# Reading an antibody interface on an LpdD-like protein, one substitution at a time

The target is an LpdD-like chaperone-like domain-containing protein from Eubacteriales; the sequence shown may be one domain of it.

Target sequence: MEDMIEIKRTKGRVSLKLNAIHLGEDLCIIITGGDRPHLGAITVGSKDVEASTFCFPKHKEDHITKVLYELFTASFDKNIVLCCGIHVDKIMKSEIDAISALCIEMIEELKSIINV

Starting antibody, heavy-chain variable domain (HC) and light-chain variable domain (LC): VH: QVQLQESGPGLVKPSETLSLTCTVSGGSVSDKYILLGWIRQPPGKGLEWIGSIDYSGSTYYNPSLKSRVTISVDTSKNQFSLKMNSMTAADTAVYYCARLLIPGWDDYEDVIRVFVDYWGQGTLVTVSS VL: QSALTQPPSVSGAPGQRVAISCTGSSAYIGANNVVHWYQQLPRTAPKLLIYGNSIRLSGVPDRFSGSQSGTSASLVITGLQPEDEADYFCQSFNPSTKITVFGTGTKVTVL

A model of the two together, with the target as the first chain:
Amino acid sequence: MEDMIEIKRTKGRVSLKLNAIHLGEDLCIIITGGDRPHLGAITVGSKDVEASTFCFPKHKEDHITKVLYELFTASFDKNIVLCCGIHVDKIMKSEIDAISALCIEMIEELKSIINV
Amino acid sequence: QVQLQESGPGLVKPSETLSLTCTVSGGSVSDKYILLGWIRQPPGKGLEWIGSIDYSGSTYYNPSLKSRVTISVDTSKNQFSLKMNSMTAADTAVYYCARLLIPGWDDYEDVIRVFVDYWGQGTLVTVSS
Amino acid sequence: QSALTQPPSVSGAPGQRVAISCTGSSAYIGANNVVHWYQQLPRTAPKLLIYGNSIRLSGVPDRFSGSQSGTSASLVITGLQPEDEADYFCQSFNPSTKITVFGTGTKVTVL
Repeated sequence: MEDMIEIKRTKGRVSLKLNAIHLGEDLCIIITGGDRPHLGAITVGSKDVEASTFCFPKHKEDHITKVLYELFTASFDKNIVLCCGIHVDKIMKSEIDAISALCIEMIEELKSIINV
Repeated sequence: QVQLQESGPGLVKPSETLSLTCTVSGGSVSDKYILLGWIRQPPGKGLEWIGSIDYSGSTYYNPSLKSRVTISVDTSKNQFSLKMNSMTAADTAVYYCARLLIPGWDDYEDVIRVFVDYWGQGTLVTVSS
Repeated sequence: QSALTQPPSVSGAPGQRVAISCTGSSAYIGANNVVHWYQQLPRTAPKLLIYGNSIRLSGVPDRFSGSQSGTSASLVITGLQPEDEADYFCQSFNPSTKITVFGTGTKVTVL
């Protein structure tokens, strides 16, 4: 818990949170948000291991989860798990766009914090 | 770590067909979250997207080149290829293979934010007799 | 005839501000599109610099900033440094046609 990083972003009614937890040199990243957070998708892998993405039934976070994984692992070579669960009731197109942008913003900030 | 490497001839005669192959390592060519693409750059000029292919085999081409371009995938070799017919001197360029990411949601096509995350090293193709 | 137009060149002394515009039709820069920016150093492949109009990728100095308004996008470099001398390209994607388009490119010269 003492090595946990927390990043928050809000645009309109969309509020997102990223938590990153060190597992020694490895990393667990959790992104949640919206009005009813959940777990939608997970990507695991490392620089030397081809990524594996799983999406729970009736969830759509797998594309953004995979993209965030790829952006992060371009400069991070240890084992990583990235989890994403975001839900917004009656979501509008502009809010879908905002979620994607905020998620990428948080991942890029995380890379800066851990100096990768 | 994903790497892309172009291979093929550096010299093509006018009116002949260019054939290039991109070998992908550290990732699969059969990936629903990516597009595989070809982009070229004439000497001293800008970038021109030639076309892309998705995991389902659907192809998308630059309208100005569509009539003479074919992009294909060989999943058994983890490669994808470009064929461009009727080459002329104007086609002299550095040719890049590329991987593009699709960060949007499948059901929300209006917010697809496709970008190039990996480029090959580039291979110069000269069209000369 | 490119769908995205950039000035061919801009220049500035070290420490100065330069701006690069990227303009196009609403099919490529509008309410349903974003603009990405790439830096291409001499004799190298391009590298993604700015995602989604304004998001700097890791390792990109905060003197780089991007924005989009209407059918125009802009990349701004404040406090220009010699290592910023490169070609810069905007890029967008039309989700209806699945066509990717690059801007005409801008050479930044540091005087």

Residues are numbered sequentially along each chain, not by an antibody scheme. Structures and outcomes alike are model predictions, and no experiment has tested any of them.

The site is built mostly from two stretches of target helix, one around Glu61 to Ala74 and the other around Lys93 to Ser112. Greasy residues such as Ile64, Val67 and Ile96 sit among charged ones such as Lys60, Glu70, Lys93 and Glu108. In the starting model, the long CDR-H3 covers much of this surface, CDR-H1 reaches Asp62 and Lys66, and CDR-L2 lies along the far end of the second helix.

## CDR-L2 beside Glu108

What happens when HC I102L in CDR-H3 is joined by LC S58E in CDR-L2? The pair is strongly disfavored by the calculation, and the parent sequence stays as it is. In the parent, the backbone of HC Ile102 hydrogen-bonds to target His63. LC Ser58 makes a backbone hydrogen bond to Glu108, packs against Lys111, and uses its side chain to bond to the backbone of Val116. With both substitutions, the model finds no dependable docked arrangement. An acid beside Glu108 probably brings repulsion, but this candidate alone cannot divide the blame.

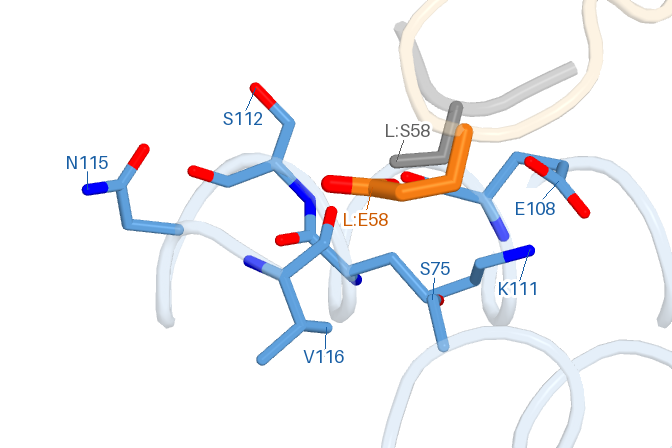
LC S58E laid onto the parent pose, old side chain gray, new one orange and target residues blue, including Glu108, Lys111 and Val116. The close-ups each come from a single predicted structure, whose polar contacts are dashed; some don't hold up in repeat predictions, and the text doesn't count them.

How does LC S58D fare by itself? It is predicted to be severely damaging, so Ser58 remains. The same contacts with Glu108, Lys111 and Val116 are at stake, and again no reliable pose emerges. Aspartate is shorter than glutamate but equally negative, which fits the idea that an acid is unwelcome near Glu108, even with Lys111 close by.

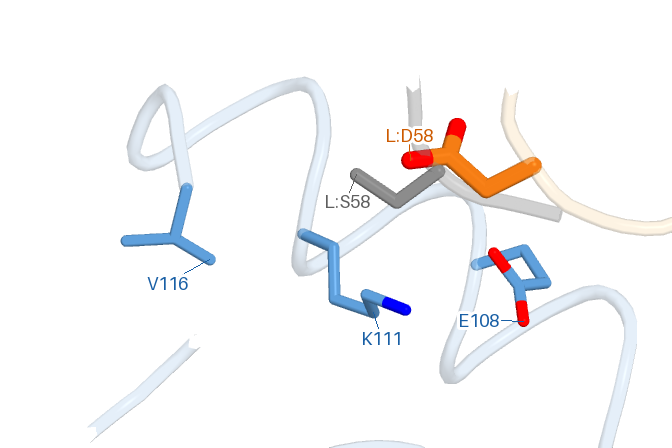
Close-up of LC S58D with target residues Glu108, Lys111 and Val116.

## The tip of CDR-H3

Can the loop accept HC G104P? The substitution comes out far behind in the prediction, and Gly104 is kept. The glycine only grazes target His63, so little side-chain contact is at risk, yet the proline version loses its confident placement. A likely reason is that proline's ring restricts the backbone where glycine leaves it flexible.

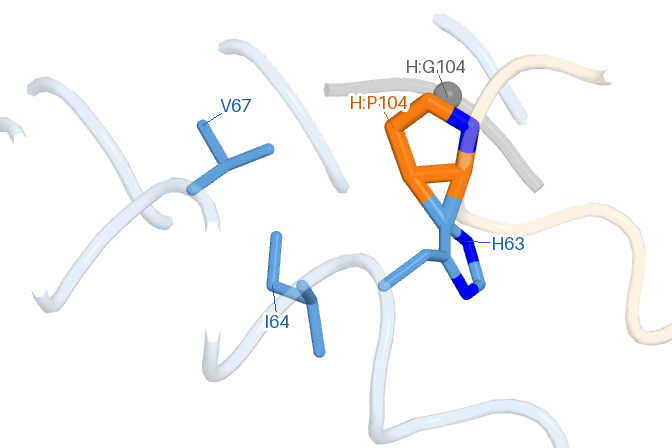
Close-up of HC G104P with target residues His63, Ile64 and Val67.

What does HC W105F + D106G do, just one step along the loop? This candidate comes out ahead in the prediction, and both substitutions enter the parent sequence. Trp105 packs against Lys60, Glu61, Ile64, Ile96 and Ile99; Phe105 gives up Lys60 but adds Ile86 and Ile91. Asp106 rests on His63, whereas Gly106 forms a backbone-to-backbone hydrogen bond with Lys60. Nearby, HC Ile112 gains contact with Asp97 and HC Arg113 with Ala101, while HC Asp107 loses packing on Lys60 and HC Tyr108 loses Ile96. Phenylalanine is smaller than tryptophan but still aromatic and greasy, which plausibly suits the isoleucines. The two effects are not separated.

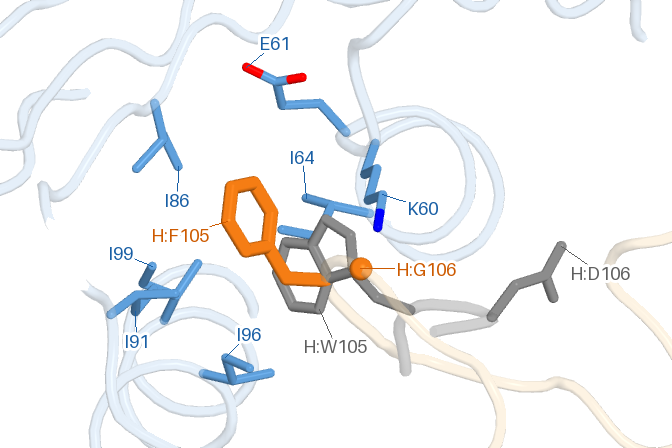
Close-up of HC W105F + D106G with target residues including Lys60, Ile64, Ile86, Ile91 and Ile96.

Is HC Y108D an acceptable exchange of an aromatic ring for a charge? It is favored by the calculation, and Asp108 joins the parent sequence. Tyr108 has no steady target contact by this stage; Asp108 packs against Lys93, and neighboring HC Val111 now meets Lys93 and Ile96. Some contacts go the other way, including the backbone hydrogen bond from HC Ser28 to Glu50 and the packing of HC Ile112 on Asp97. The simplest inference is that a negative side chain suits the positive Lys93.

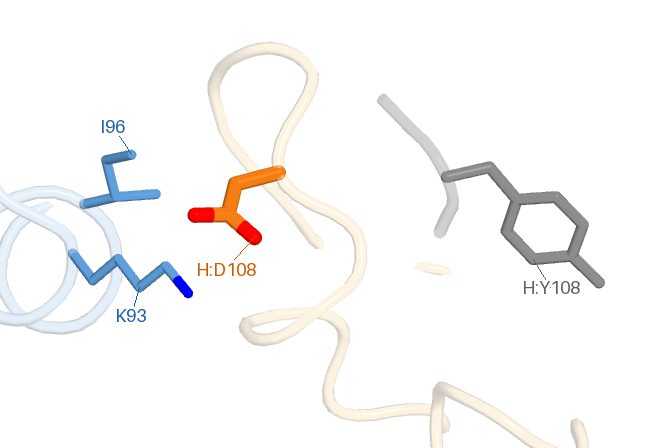
HC Y108D, with the earlier binder laid onto the new pose, beside target residues Lys93 and Ile96.

What follows from HC S28V in CDR-H1 together with HC G106Q in CDR-H3? The pair is expected to hurt, and neither substitution is kept. Residue 28 merely brushes Glu50 in both versions. Gln106 appears to gain, showing a backbone-to-backbone hydrogen bond with Lys60 as well as packing on it. Elsewhere, though, HC Asp108 loses Lys93, and HC Val111 loses both Lys93 and Ile96. Those losses may outweigh the local gain, perhaps because glutamine is bulkier than glycine, but the pairing leaves the cause open.

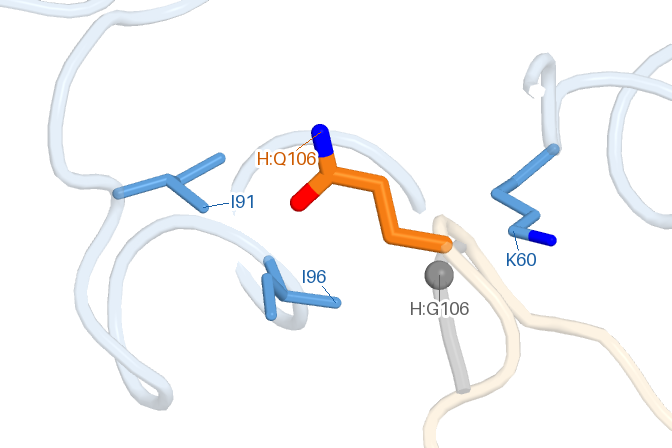
Close-up of HC G106Q with target residues Lys60, Ile91 and Ile96.

And if position 104 becomes lysine, as HC G104K? The prediction is advantageous, and Lys104 is carried forward. Gly104 touches His63, Ile64 and Ser100 only lightly. Lys104 packs against His63 and forms a backbone-to-backbone hydrogen bond with Ile64. HC Arg99 also gains packing on Glu70, though it now sits near the like-charged Lys66, and the LC Ser58 side chain bonds to Ser112. Lysine's long side chain probably supplies contact surface that glycine lacks.

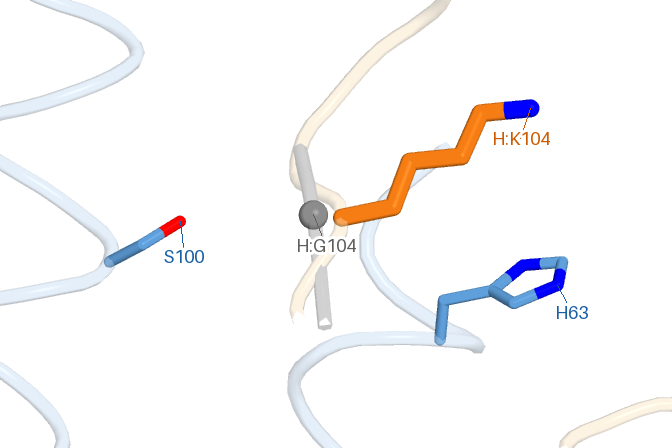
Close-up of HC G104K with target residues His63 and Ser100.

Near the start of the loop, what does HC L101Y bring? It is predicted to be heavily damaging, so Leu101 stays. The leucine packs against Val67 and Glu70; with tyrosine, the model no longer commits to a pose. Tyrosine is larger and carries a polar hydroxyl, so it may fit poorly where leucine sits beside Val67.

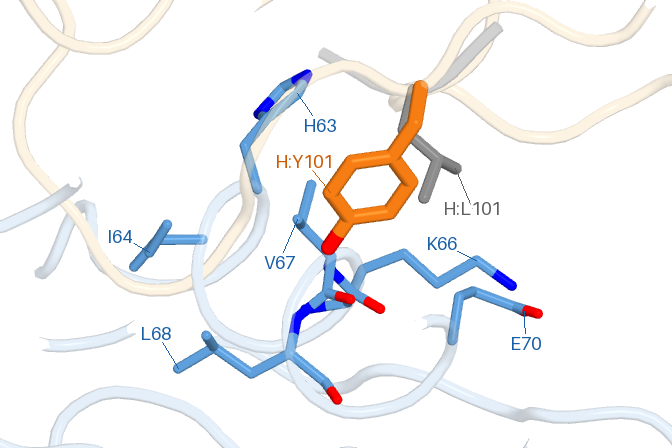
HC L101Y laid onto the parent pose, with target residues including His63, Lys66, Val67 and Glu70.

How does the loop respond to HC F105S + D110Y? This candidate falls far behind in the prediction, and neither substitution is adopted. Phe105 packs against Glu61, Ile86, Ile91, Ile96 and Ile99, while Asp110 packs on Lys93 and forms a salt bridge with it. The altered pair yields no trustworthy arrangement. Serine is too small and polar to replace the phenylalanine's greasy surface, and tyrosine lacks aspartate's charge, so either change could contribute; their shares remain unknown.

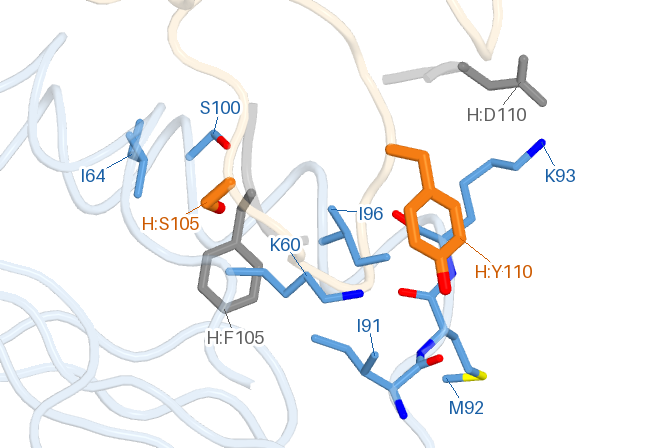
HC F105S + D110Y laid onto the parent pose, with target residues including Ile91, Lys93, Ile96 and Ser100.

## The edges of the interface

Does extra charge on the light chain matter, through LC A31D in CDR-L1 and LC S54R in CDR-L2? The calculation treats the pair as essentially neutral, and the parent sequence is unchanged. Residue 31 has no steady target contact in either form. Ser54 has none either, but Arg54 forms a salt bridge with Glu105, as their opposite charges allow. The contacts do not show why this addition brings no predicted benefit.

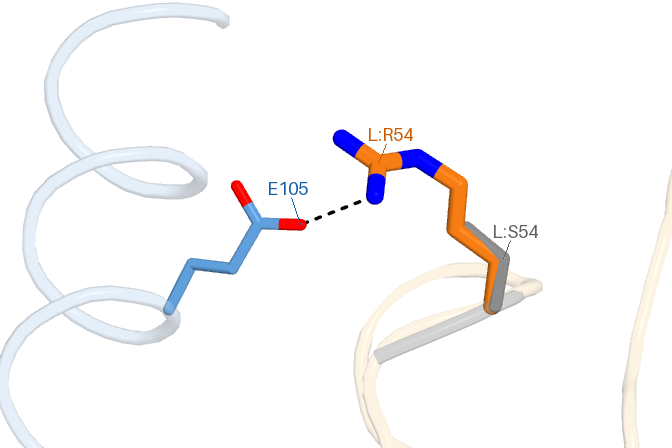
Close-up of LC S54R with target residue Glu105.

What changes with HC S56D in CDR-H2 and HC D117H at the far end of CDR-H3? Almost nothing overall: the pair is predicted to be tolerated, and the parent sequence stands. Residue 56 makes no steady contact before or after. Asp117 sits near the like-charged Glu70, whereas His117 packs against Glu70 and Leu71. Against that, the HC Gln1 side chain loses its hydrogen bond to the backbone of Thr73, and HC Arg99 loses packing on Glu70. Relief from repulsion may be balanced by these losses.

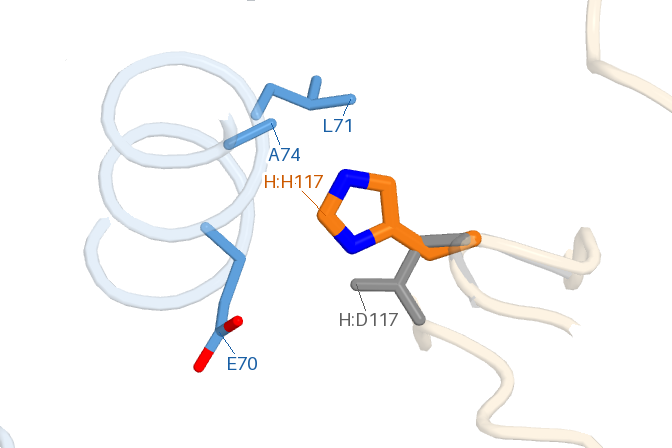
Close-up of HC D117H with target residues Glu70, Leu71 and Ala74.

Suppose HC D117H is instead paired with HC V111L. Is the balance different? The prediction again shows no meaningful change, so neither is carried forward. Val111 packs on Ile96 and Asp97; Leu111 keeps Ile96 but trades Asp97 for Lys93. His117 makes the same contacts with Glu70 and Leu71. HC Asp108 gains a salt bridge with Lys93, while HC Asp110 loses packing there and HC Arg99 loses packing on Glu70. Valine and leucine are both greasy, which may explain why the exchange is mild.

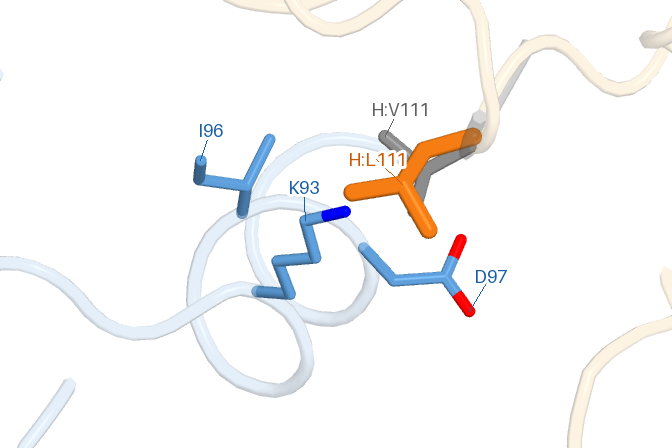
Close-up of HC V111L with target residues Lys93, Ile96 and Asp97.

## The base of CDR-H3 over Val67

Might a positive charge serve at position 101, as HC L101K? It is strongly disfavored by the calculation, and Leu101 is retained. The leucine's packing on Val67 and Glu70 is again what is at stake, and the lysine version has no settled pose. Although Glu70 is negative, lysine replaces a greasy side chain with a charged one, probably a poor exchange beside Val67.

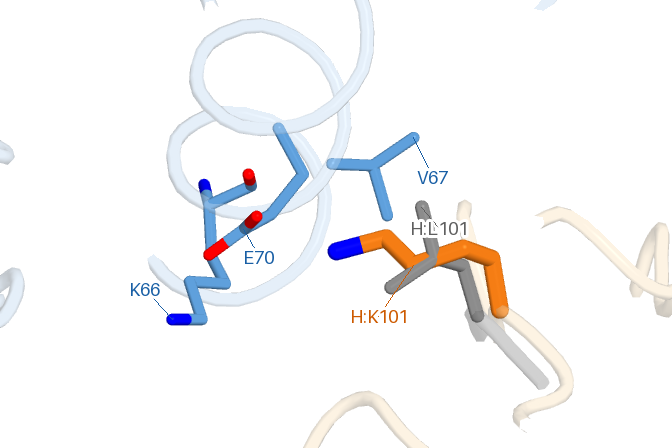
HC L101K laid onto the parent pose, with target residues Lys66, Val67 and Glu70.

What if HC L101Y returns alongside LC S58G? The combination is expected to hurt badly, and the parent sequence is kept. Leu101 touches Val67 and Glu70, while LC Ser58 holds Glu108 through its backbone, packs on Lys111 and bonds to Ser112 through its side chain. No convincing pose survives. Since L101Y alone does comparable predicted harm, the effect of S58G cannot be read here.

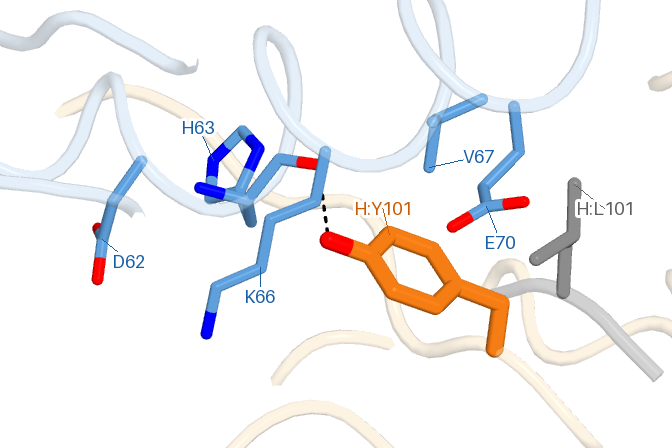
Close-up of HC L101Y with target residues including Asp62, His63, Val67 and Glu70.

And what does HC L101G + F115I do to this greasy patch? The pair lands far behind in the prediction, and both original residues stay. Leu101 packs on Val67 and Glu70, Phe115 on Val67 and Leu71; the new version cannot be placed with confidence. Glycine removes the side chain altogether, and isoleucine is smaller than phenylalanine and not aromatic, so lost greasy contact is a reasonable inference. How much each contributes is unresolved.

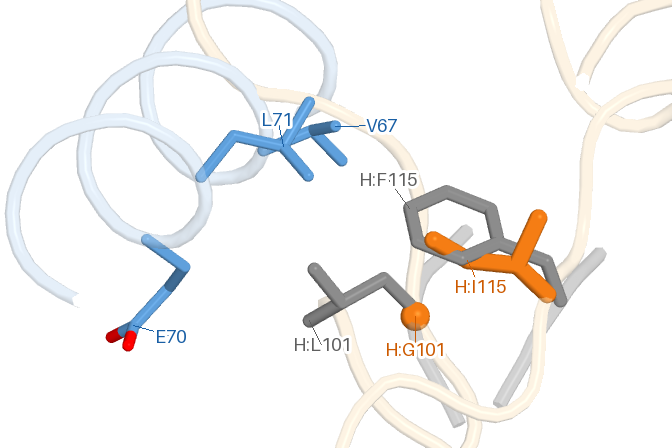
HC L101G + F115I laid onto the parent pose, with target residues Val67, Glu70 and Leu71.

## The resulting design and what the site favors

The overall best candidate carries HC G104K + W105F + D106G + Y108D, with the light chain unchanged. It is predicted to be far better than the starting antibody, though whether it binds is unknown.

Final design: VH: QVQLQESGPGLVKPSETLSLTCTVSGGSVSDKYILLGWIRQPPGKGLEWIGSIDYSGSTYYNPSLKSRVTISVDTSKNQFSLKMNSMTAADTAVYYCARLLIPKFGDDEDVIRVFVDYWGQGTLVTVSS VL: QSALTQPPSVSGAPGQRVAISCTGSSAYIGANNVVHWYQQLPRTAPKLLIYGNSIRLSGVPDRFSGSQSGTSASLVITGLQPEDEADYFCQSFNPSTKITVFGTGTKVTVL

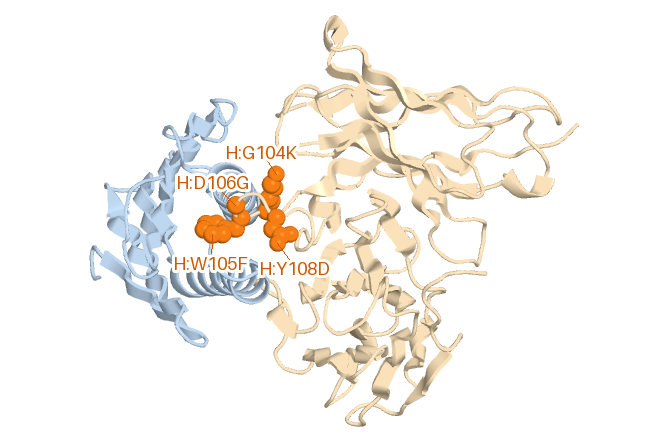
The whole final complex, target pale blue and binder pale orange, with side chains that differ from the start shown as orange spheres.

The predictions favor a greasy anchor at HC 101, where leucine meets Val67 and Glu70. Tyrosine and lysine each fail there alone, and glycine fails in a pair. At HC 105, an aromatic side chain suits the isoleucine-rich patch; phenylalanine arrives in a favorable pair, and serine appears in a damaging one. HC 104 favors lysine over glycine, while proline is best avoided.

Around Lys93, an acid at HC 108 is favored, and keeping Asp110 is prudent, though its replacement was only modelled alongside F105S. Glycine at HC 106 belongs to a favorable pair, and glutamine to an unfavorable one, so that lesson is tentative. Keeping Phe115 over Val67 and Leu71 is likewise sensible but unproven.

On the light chain, the predictions favor serine at 58 and warn against an acid beside Glu108. The edges look more forgiving: the paired changes at HC 111 and 117, and at LC 54, leave the prediction about level. New contacts there are not enough, by themselves, to expect a better binder.